# Building a nanobody around a tryptophan-rich strand

The most striking feature of this site is a tryptophan in the middle of an exposed strand, with another tryptophan on either side of it in the sequence and a phenylalanine just beyond. Such a surface offers a binder broad, flat, greasy area, but it is fringed by charged and polar residues that have to be satisfied too.

The target is a DUF6294 domain-containing protein from Pseudonocardiaceae, and the sequence here may be one domain of it. The binder is a nanobody, a single antibody domain that makes its contacts mainly through three loops, CDR1 to CDR3. Every structure and every outcome below is a computational prediction; no assay stands behind any of them.

Target sequence: MQVSATAQAVCSGAGSCWFTWGRIKAGDCTMDHAKWTLNRDGSASFEAVITSSDSNDAWLMWVDALDSSRFVLGAIHHNGDPKFVKGTVKNQWHWWFARGSFNADFFDRIDSMRLKSHC

Starting nanobody sequence: QVQLVESGGGLVQAGGSLRLSCAASGRTSSIYLMGWFRQAPGKEREIVGAISVPSGGTYYADSVRGRVTISRDYAQNTVYLQMNSLKPEDTAVYYCAAVEFRDSVPISNEKDWEYWGQGTQVTVSS

In silico complex, binder last:
């Protein structure tokens, strides 16, 4: 486990909450402008700009929604897989876009989101 | 299915400013990334910068960092390139480009961008 960071929810009255992180570095890799958006219907979306100084690296990312007591409500996943993976290209920036889902039943309890990553 | 139309180009003196606009129309609901490239005479097309449609996050090439700003008018589906402190080497045709959703977009490689406008000429005189 290389890096872990938590973002507080910012929510709209239209049933969406978003979470942003500052620049994240792990080894030779950089992730910038990371943002998760979670919707009341259980859909989620992610974006970040990523790069590496080494052509064989890949970002691995796991994200959990937390309640106000910082207990884990659940993971964001794609097709049941909580691990998000994206390969990097040496010394080039890529915009990484991903979609996921979560258990909509806990949407109203979400207070923060923890991003764990390794590269 | 997506049309991009640039405007705002013209002649400007060195040190001046100019704002370019890119209006997107058609089936734009799947567009996730919009950006600006430029091509000077005899050179390859190069990235100027890009903006995420969902978030508004921006990326700028080192050659223009600090002198340009990309912004978006969400109501009119329009992206702007504000250029300040213009230099003669900024003379080029400026192109708006866009990409539909996919999980990775290499930002500076023109061949990975799917939709293009016809371009607008910017000429910076000394």
């Amino acid at each position: 486990m290389q890096v872990s960071a938590t973002a507080q929810a910012v929510c709209s009255g239209a049933g969406s909450c978003w979470f942003t992180w500052g620049r994240i570095k792990a080894g030779d890799c950089t992730m910038d402008h990371a943002k998760w958006t979670l919707n009341r219907d259980g859909s989620a979306s992610f974006e970040a700009v990523i790069t590496s100084s080494d052509s064989n690296d890949a970002w691995l990312m796991w994200v959990d929604a937390l309640d106000s007591s910082r207990f884990v409500l659940g993971a964001i996943h794609h097709n049941g897989d909580p691990k998000f993976v994206k390969g990097t290209v040496k010394n080039q920036w890529h915009w990484w876009f991903a979609r996921g889902s979560f258990n909509a039943d806990f949407f109203d309890r979400i207070d923060s989101m923890r991003l764990k990553s390794h590269c | 299915q997506v049309q991009l139309v640039e405007s705002g180009g013209g002649l400007v003196q060195a040190g001046g400013s100019l704002r370019l606009s890119c209006a997107a129309s058609g089936r734009t609901s799947s567009i996730y990334l919009m950006g600006w490239f430029r091509q000077a005479p005899g050179k390859e097309r190069e990235i100027v910068g890009a903006i995420s449609v969902p978030s508004g996050g921006t990326y700028y090439a080192d050659s223009v960092r600090g002198r340009v700003t990309i912004s978006r008018d969400y109501a009119q589906n329009t992206v702007y390139l504000q250029m300040n402190s213009l230099k003669p080497e900024d003379t080029a045709v400026y192109y708006c480009a866009a990409v539909e959703f996919r999980d990775s977009v290499p930002i500076s490689n023109e061949k990975d961008w799917e939709y293009w406008g016809q371009g607008t000429q910017v000429t910076v005189s000394s």

Residues are numbered sequentially along each chain, not by an antibody scheme.

## The site and the starting nanobody

The central tryptophan is the target's W95. In the starting model, the binder's L33 (CDR1), S52 and Y59 (CDR2) and I107 (CDR3) all rest against it. Nearby, the binder's Y32 and F101 cover the target's F97, and Y32 also hydrogen-bonds to R99. S52 and S55 hydrogen-bond to the target's E47, while D103 forms a salt bridge with K86. The CDR3 loop runs alongside the target strand, with backbone-to-backbone hydrogen bonds from D103 to F97, V105 to W95 and I107 to W93.

Each design below makes one edit to the parent, the best design so far.

## The W95 strand and the E47 corner

The first design changes V to L at position 105, in CDR3. Predicted binding of the target by this binder deteriorates after the edit, and the parent stays. In the parent, V105 pairs backbone to backbone with the target's W95. With leucine, the model gives no trustworthy placement, so the new contacts can't be read. Leucine is just as greasy as valine, so lost hydrophobicity is an unlikely cause; its different size and shape may fit less well here.

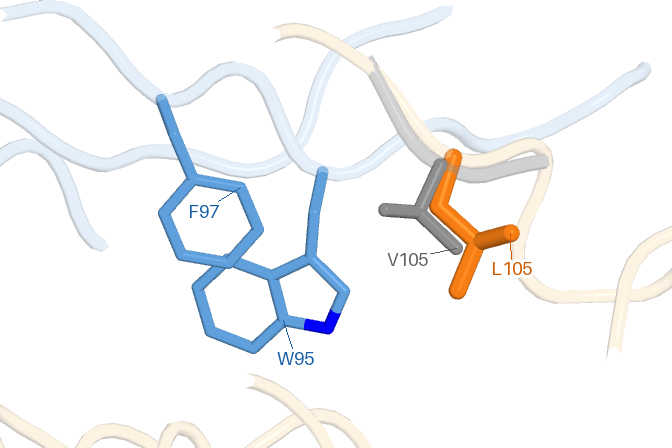
V to L at position 105, with the old side chain in gray, the new one in orange, and the target's W95 and F97 in blue. These views use one predicted model apiece and draw its polar contacts as dashes; the text counts only contacts that most of the models share.

The next design changes S to D at position 55, in CDR2. Placed in the parent, this edit is predicted to shift binding to the target unfavorably, and by a large margin, so the parent is kept. S55 sits against the target's E47 and hydrogen-bonds to it. The aspartate variant has no dependable modelled pose, but a likely reason is charge: it brings a negative group to a spot already occupied by a negative one.

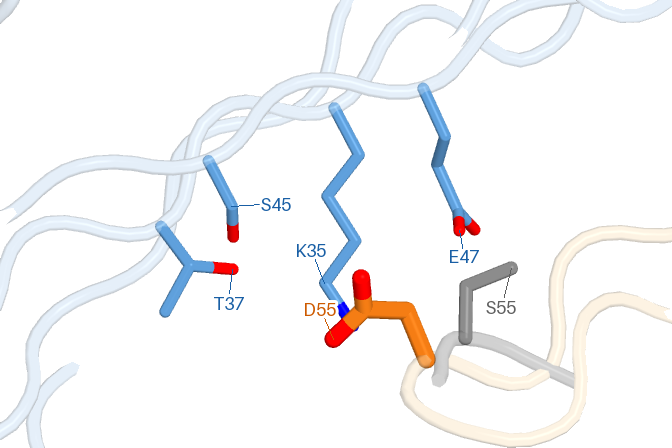
S to D at position 55, shown with the target's K35, T37, S45 and E47.

Next comes M to T at position 34, in CDR1. As a variant of the parent, this design is predicted to be an equally effective binder of the target, and the parent carries on unchanged. Neither methionine nor threonine has a steady contact with the target, which fits the flat result. The model does show the neighboring L33 now touching the target's F97, with no clear benefit.

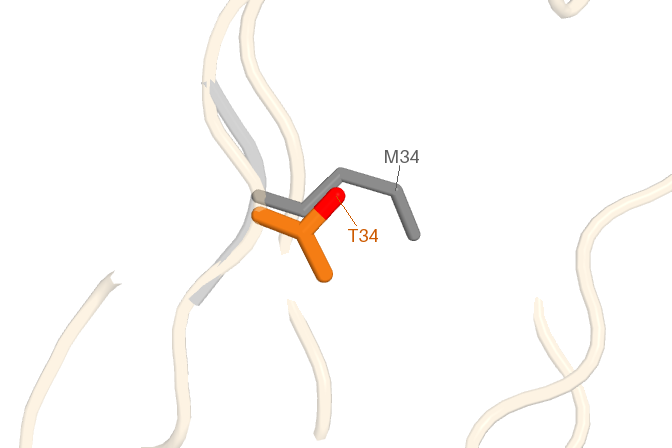
M to T at position 34, where no target residue is close enough to be drawn.

Back in CDR2, a design changes I to P at position 51. Predicted binding of the target by this binder deteriorates sharply after the edit, and the parent stays. I51 makes only marginal contact with the target's W95, so a lost side-chain contact seems too small an explanation. Proline restricts the backbone and has no backbone N–H to give to a hydrogen bond, so it may well disturb the shape of CDR2. The model can't place this variant reliably.

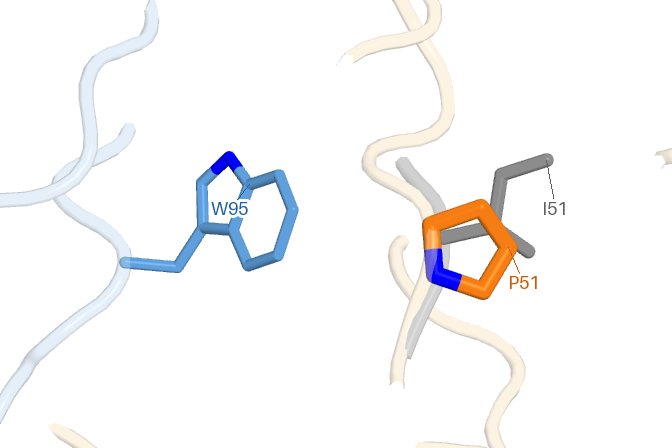
I to P at position 51, laid onto the earlier design's pose beside the target's W95.

## From the F97 end to the H33 edge

This design changes Y to E at position 32, in CDR1. In the parent, the edit is predicted to shift binding to the target unfavorably, so it isn't carried forward. Y32 lies against the target's F97 and hydrogen-bonds to R99. Glutamate might be expected to attract the positive R99, but it has no aromatic ring to offer F97. That loss is the likelier reason for the decline, though the variant's own pose is too uncertain to show it.

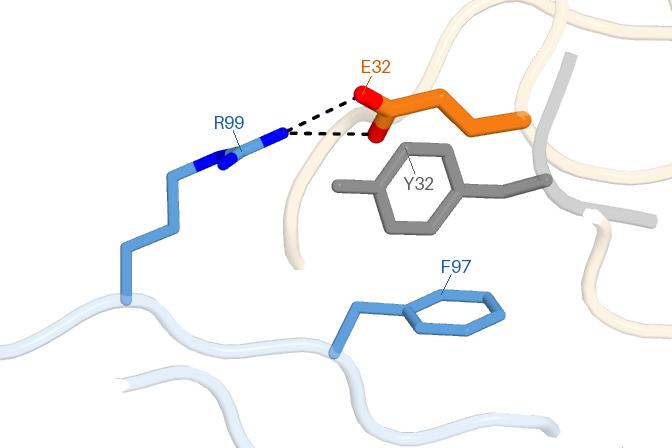
Y to E at position 32, shown with the target's F97 and R99.

At position 50, in CDR2, a design changes A to R. As a variant of the parent, it is predicted to be a far weaker binder of the target, and the parent stays. A50 is a small side chain at the margin of the target's W95. Arginine adds both bulk and positive charge there, and either could be the problem; this edit alone can't separate them. No convincing placement emerges for the variant.

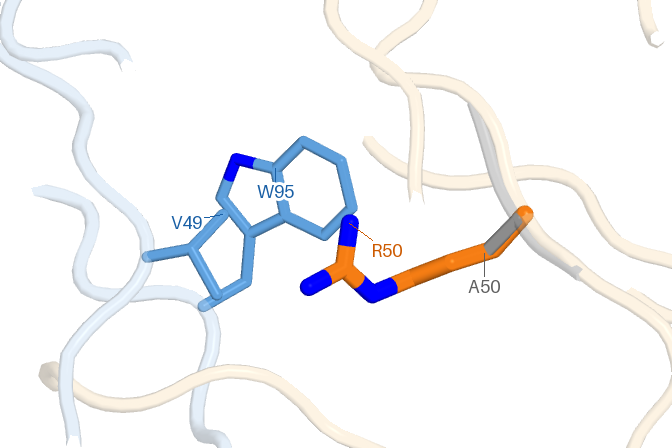
A to R at position 50, laid onto the earlier design's pose near the target's V49 and W95.

Further along CDR2, a design changes G to R at position 57. Predicted binding of the target by this binder deteriorates after the edit, so glycine remains. G57 has only a light contact with the target's W95. A long, charged side chain is a drastic change from no side chain at all, and its size or charge may be hard to accommodate. The modelled pose is not firm enough to say which.

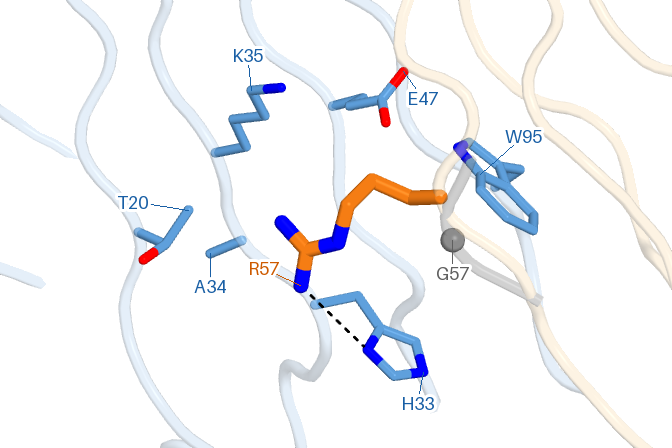
G to R at position 57, shown with the target's T20, H33, A34, K35, E47 and W95.

Position 105 returns with V to I. This edit is predicted to leave binding to the target where it was, and the parent stays. The backbone pairing with the target's W95 is kept, and isoleucine also reaches F97. Isoleucine and leucine have the same number of atoms, so size alone can't account for the weaker prediction with leucine. Isoleucine, like valine, branches right next to the backbone, and that shape may be what suits this position.

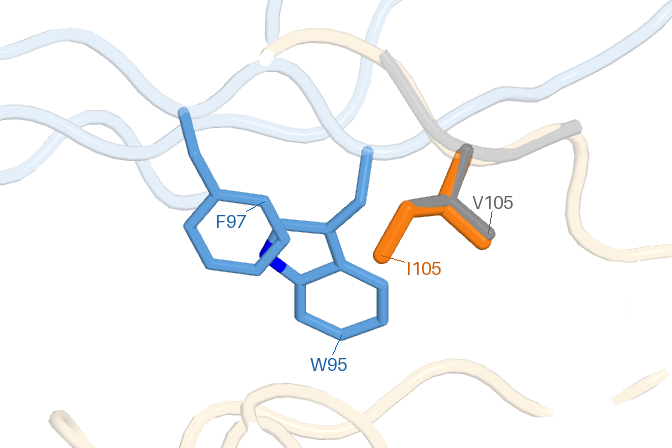
V to I at position 105, shown with the target's W95 and F97.

Another design at position 57 changes G to S. As a variant of the parent, it is predicted to be a stronger binder of the target, and it becomes the new parent. The light touch on the target's W95 gives way to contact with H33. Serine is small and polar, so it plausibly adds a contact at this edge without the bulk or charge of arginine.

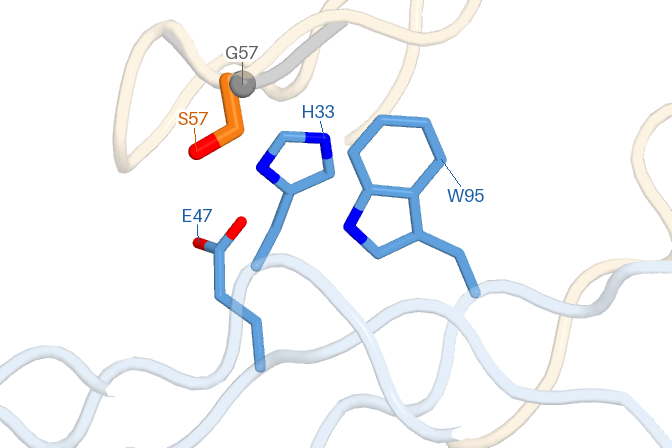
G to S at position 57, shown with the target's H33, E47 and W95.

## The face over W95

With S57 in place, the next design changes L to F at position 33, in CDR1. Predicted binding of the target by this binder deteriorates severely after the edit, and leucine stays. L33 rests on the target's W95. An aromatic ring might look like a natural partner for tryptophan, but phenylalanine is bulkier than leucine, and the space here is probably too tight for it. The model finds no pose it can stand behind.

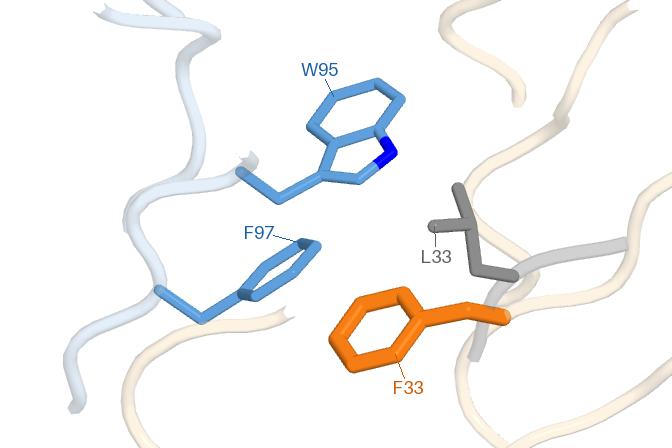
L to F at position 33, shown with the target's W95 and F97.

Position 50 comes up again, now with A to D. Placed in the parent, this edit is predicted to shift binding to the target very unfavorably, and alanine is retained. Aspartate is much smaller than arginine, so extreme bulk is not needed to cause trouble. A charged group beside the greasy face of the target's W95 is the likely fault, although the variant's contacts can't be resolved.

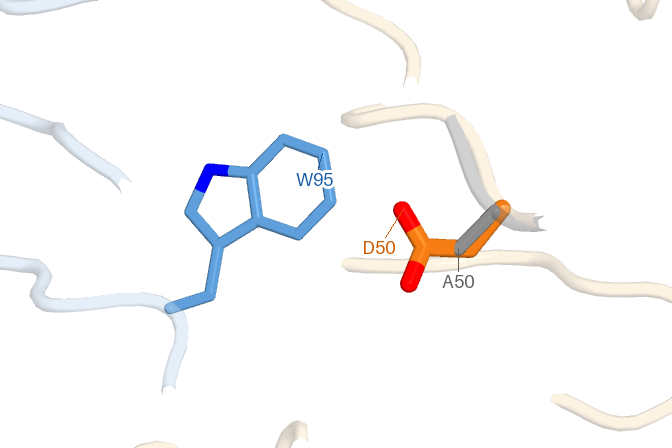
A to D at position 50, laid onto the earlier design's pose beside the target's W95.

The same position is then changed from A to W. As a variant of the parent, this design is predicted to be a much weaker binder of the target, so alanine stays once more. Tryptophan carries no charge and is aromatic, yet it fares badly too. That points to size as a second limit: the gap beside the target's W95 probably has no room for a large ring. Here again, the pose is unreliable.

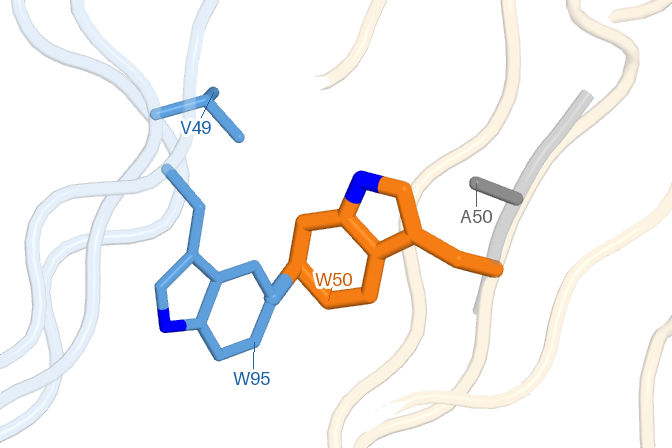
A to W at position 50, shown with the target's V49 and W95.

## The CDR3 loop along K86, F97 and W93

In CDR3, a design changes D to E at position 103. Predicted binding of the target by this binder improves after the edit, and E103 joins S57 in the parent. Glutamate has the same charge as aspartate and one more carbon. It keeps both the salt bridge with the target's K86 and the backbone pairing with F97, while the closer side-chain packing against K86 is no longer seen. The listed contacts therefore don't explain the gain.

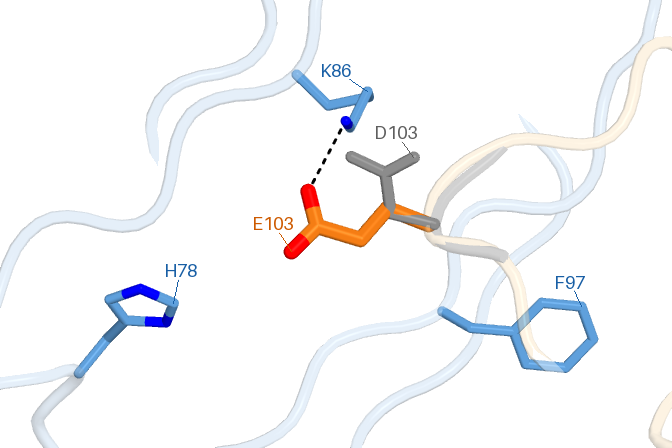
D to E at position 103, shown with the target's H78, K86 and F97.

Two residues earlier, a design changes F to Y at position 101. In the parent, this edit is predicted to shift binding to the target favorably, and Y101 is carried forward. The ring still lies against the target's F97 and R99, and the added hydroxyl lets the side chain hydrogen-bond to the backbone of F97. The binder's Y32 loses its hydrogen bond to R99 in the same model, so the new bond probably more than makes up for that loss.

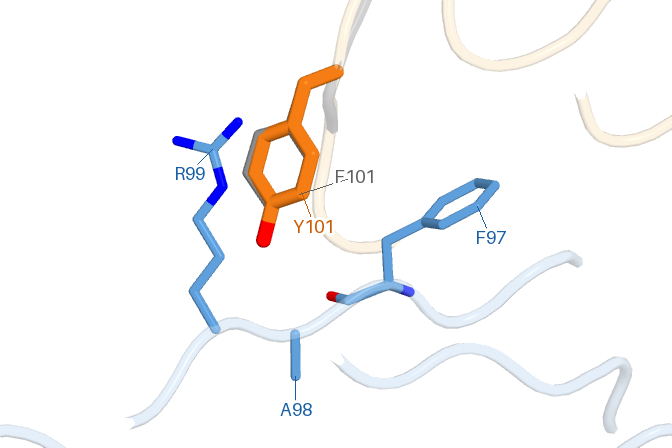
F to Y at position 101, shown with the target's F97, A98 and R99.

The next design changes I to V at position 107. As a variant of the parent, it is predicted to be a weaker binder of the target, so isoleucine stays. Valine keeps the backbone pairing with the target's W93 and still touches W93 and W95, but contact with H94 is gone. Valine is one carbon smaller, and that lost greasy surface is the probable cause.

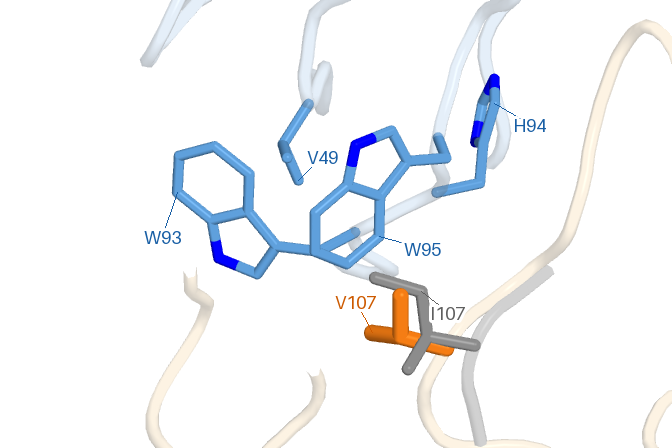
I to V at position 107, shown with the target's V49, W93, H94 and W95.

## The CDR3 tip at Q92 and H94

At the tip of CDR3, a design changes P to N at position 106. Predicted binding of the target by this binder improves after the edit, and N106 enters the parent. Proline only grazes the target's Q92, W93 and H94. Asparagine hydrogen-bonds to Q92 and sits more firmly against H94. Around it, the binder's S104 trades its hydrogen bond to H94 for one to K86, and E103 loses its salt bridge with K86. The polar side chain's new contacts plausibly outweigh that loss.

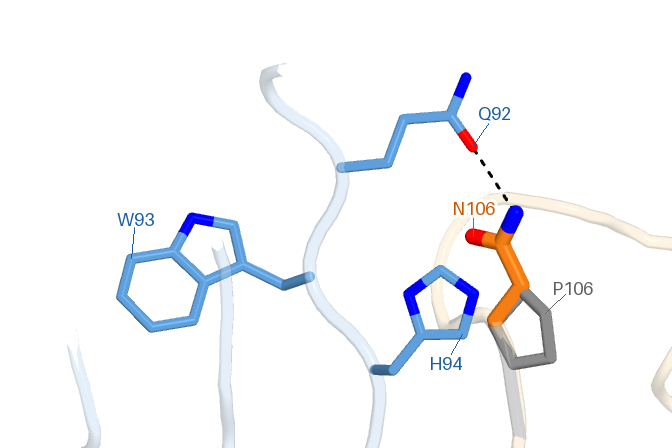
P to N at position 106, shown with the target's Q92, W93 and H94.

The same position then goes from N to T. This edit is predicted to leave binding to the target where it was, and the parent keeps asparagine. Threonine hydrogen-bonds to the target's H94 instead of Q92 and still rests against H94. Both side chains are polar and modest in size, and one hydrogen bond seems to stand in for the other.

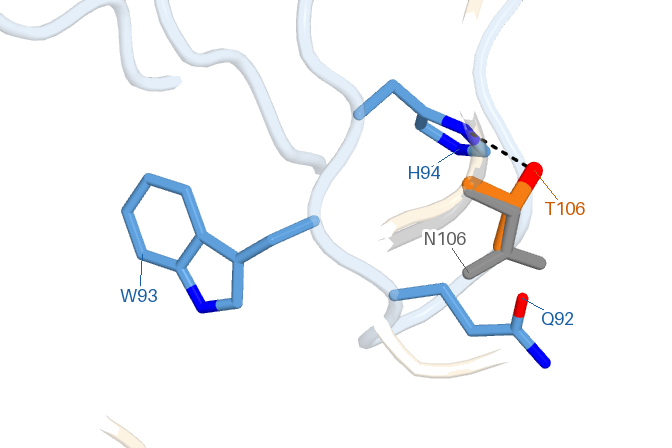
N to T at position 106, shown with the target's Q92, W93 and H94.

The best design is therefore the parent with S57, E103, Y101 and N106. It is predicted to bind far better than the starting nanobody, and its modelled interface is a confident one.

Final nanobody sequence: QVQLVESGGGLVQAGGSLRLSCAASGRTSSIYLMGWFRQAPGKEREIVGAISVPSGSTYYADSVRGRVTISRDYAQNTVYLQMNSLKPEDTAVYYCAAVEYRESVNISNEKDWEYWGQGTQVTVSS

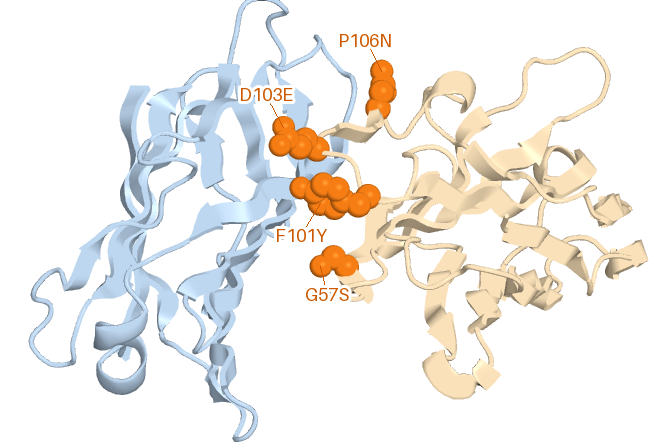
The whole final complex, with the target in pale blue, the binder in pale orange, and the side chains that differ from the start as orange spheres.

## What this target wants from a binder

The predictions favor a snug, greasy fit over the target's W95. Leucine at position 33 and alanine at 50 suit it; phenylalanine at 33 does not, and at 50 neither charge nor a large ring is tolerated. Isoleucine at 107 is favored over valine, which reaches less of the surface around H94. At 105, valine and isoleucine are equally good while leucine is worse, which hints at a preference for branching close to the backbone.

Over the target's F97, aromatic side chains are the better choice. Tyrosine at 101 adds a hydrogen bond to the stacking, and replacing tyrosine at 32 with glutamate is unfavorable.

The polar rim calls for small, matched groups. Serine at 55 suits the target's E47, where aspartate does not. Serine at 57 can meet H33, where arginine is too much. At 106, asparagine is favored over proline, and threonine does as well. Glutamate at 103 is favored over aspartate, but the reason is unclear: its salt bridge with K86 is absent from the final model, where S104 hydrogen-bonds to K86 instead.

Finally, the backbone deserves as much care as the side chains. CDR3 pairs with the target strand through positions 103, 105 and 107, so edits there should preserve that pairing. Proline at position 51 is best avoided, even though the residue it replaces hardly meets the target. Position 34, with no steady contact, looks tolerant of the one change tried.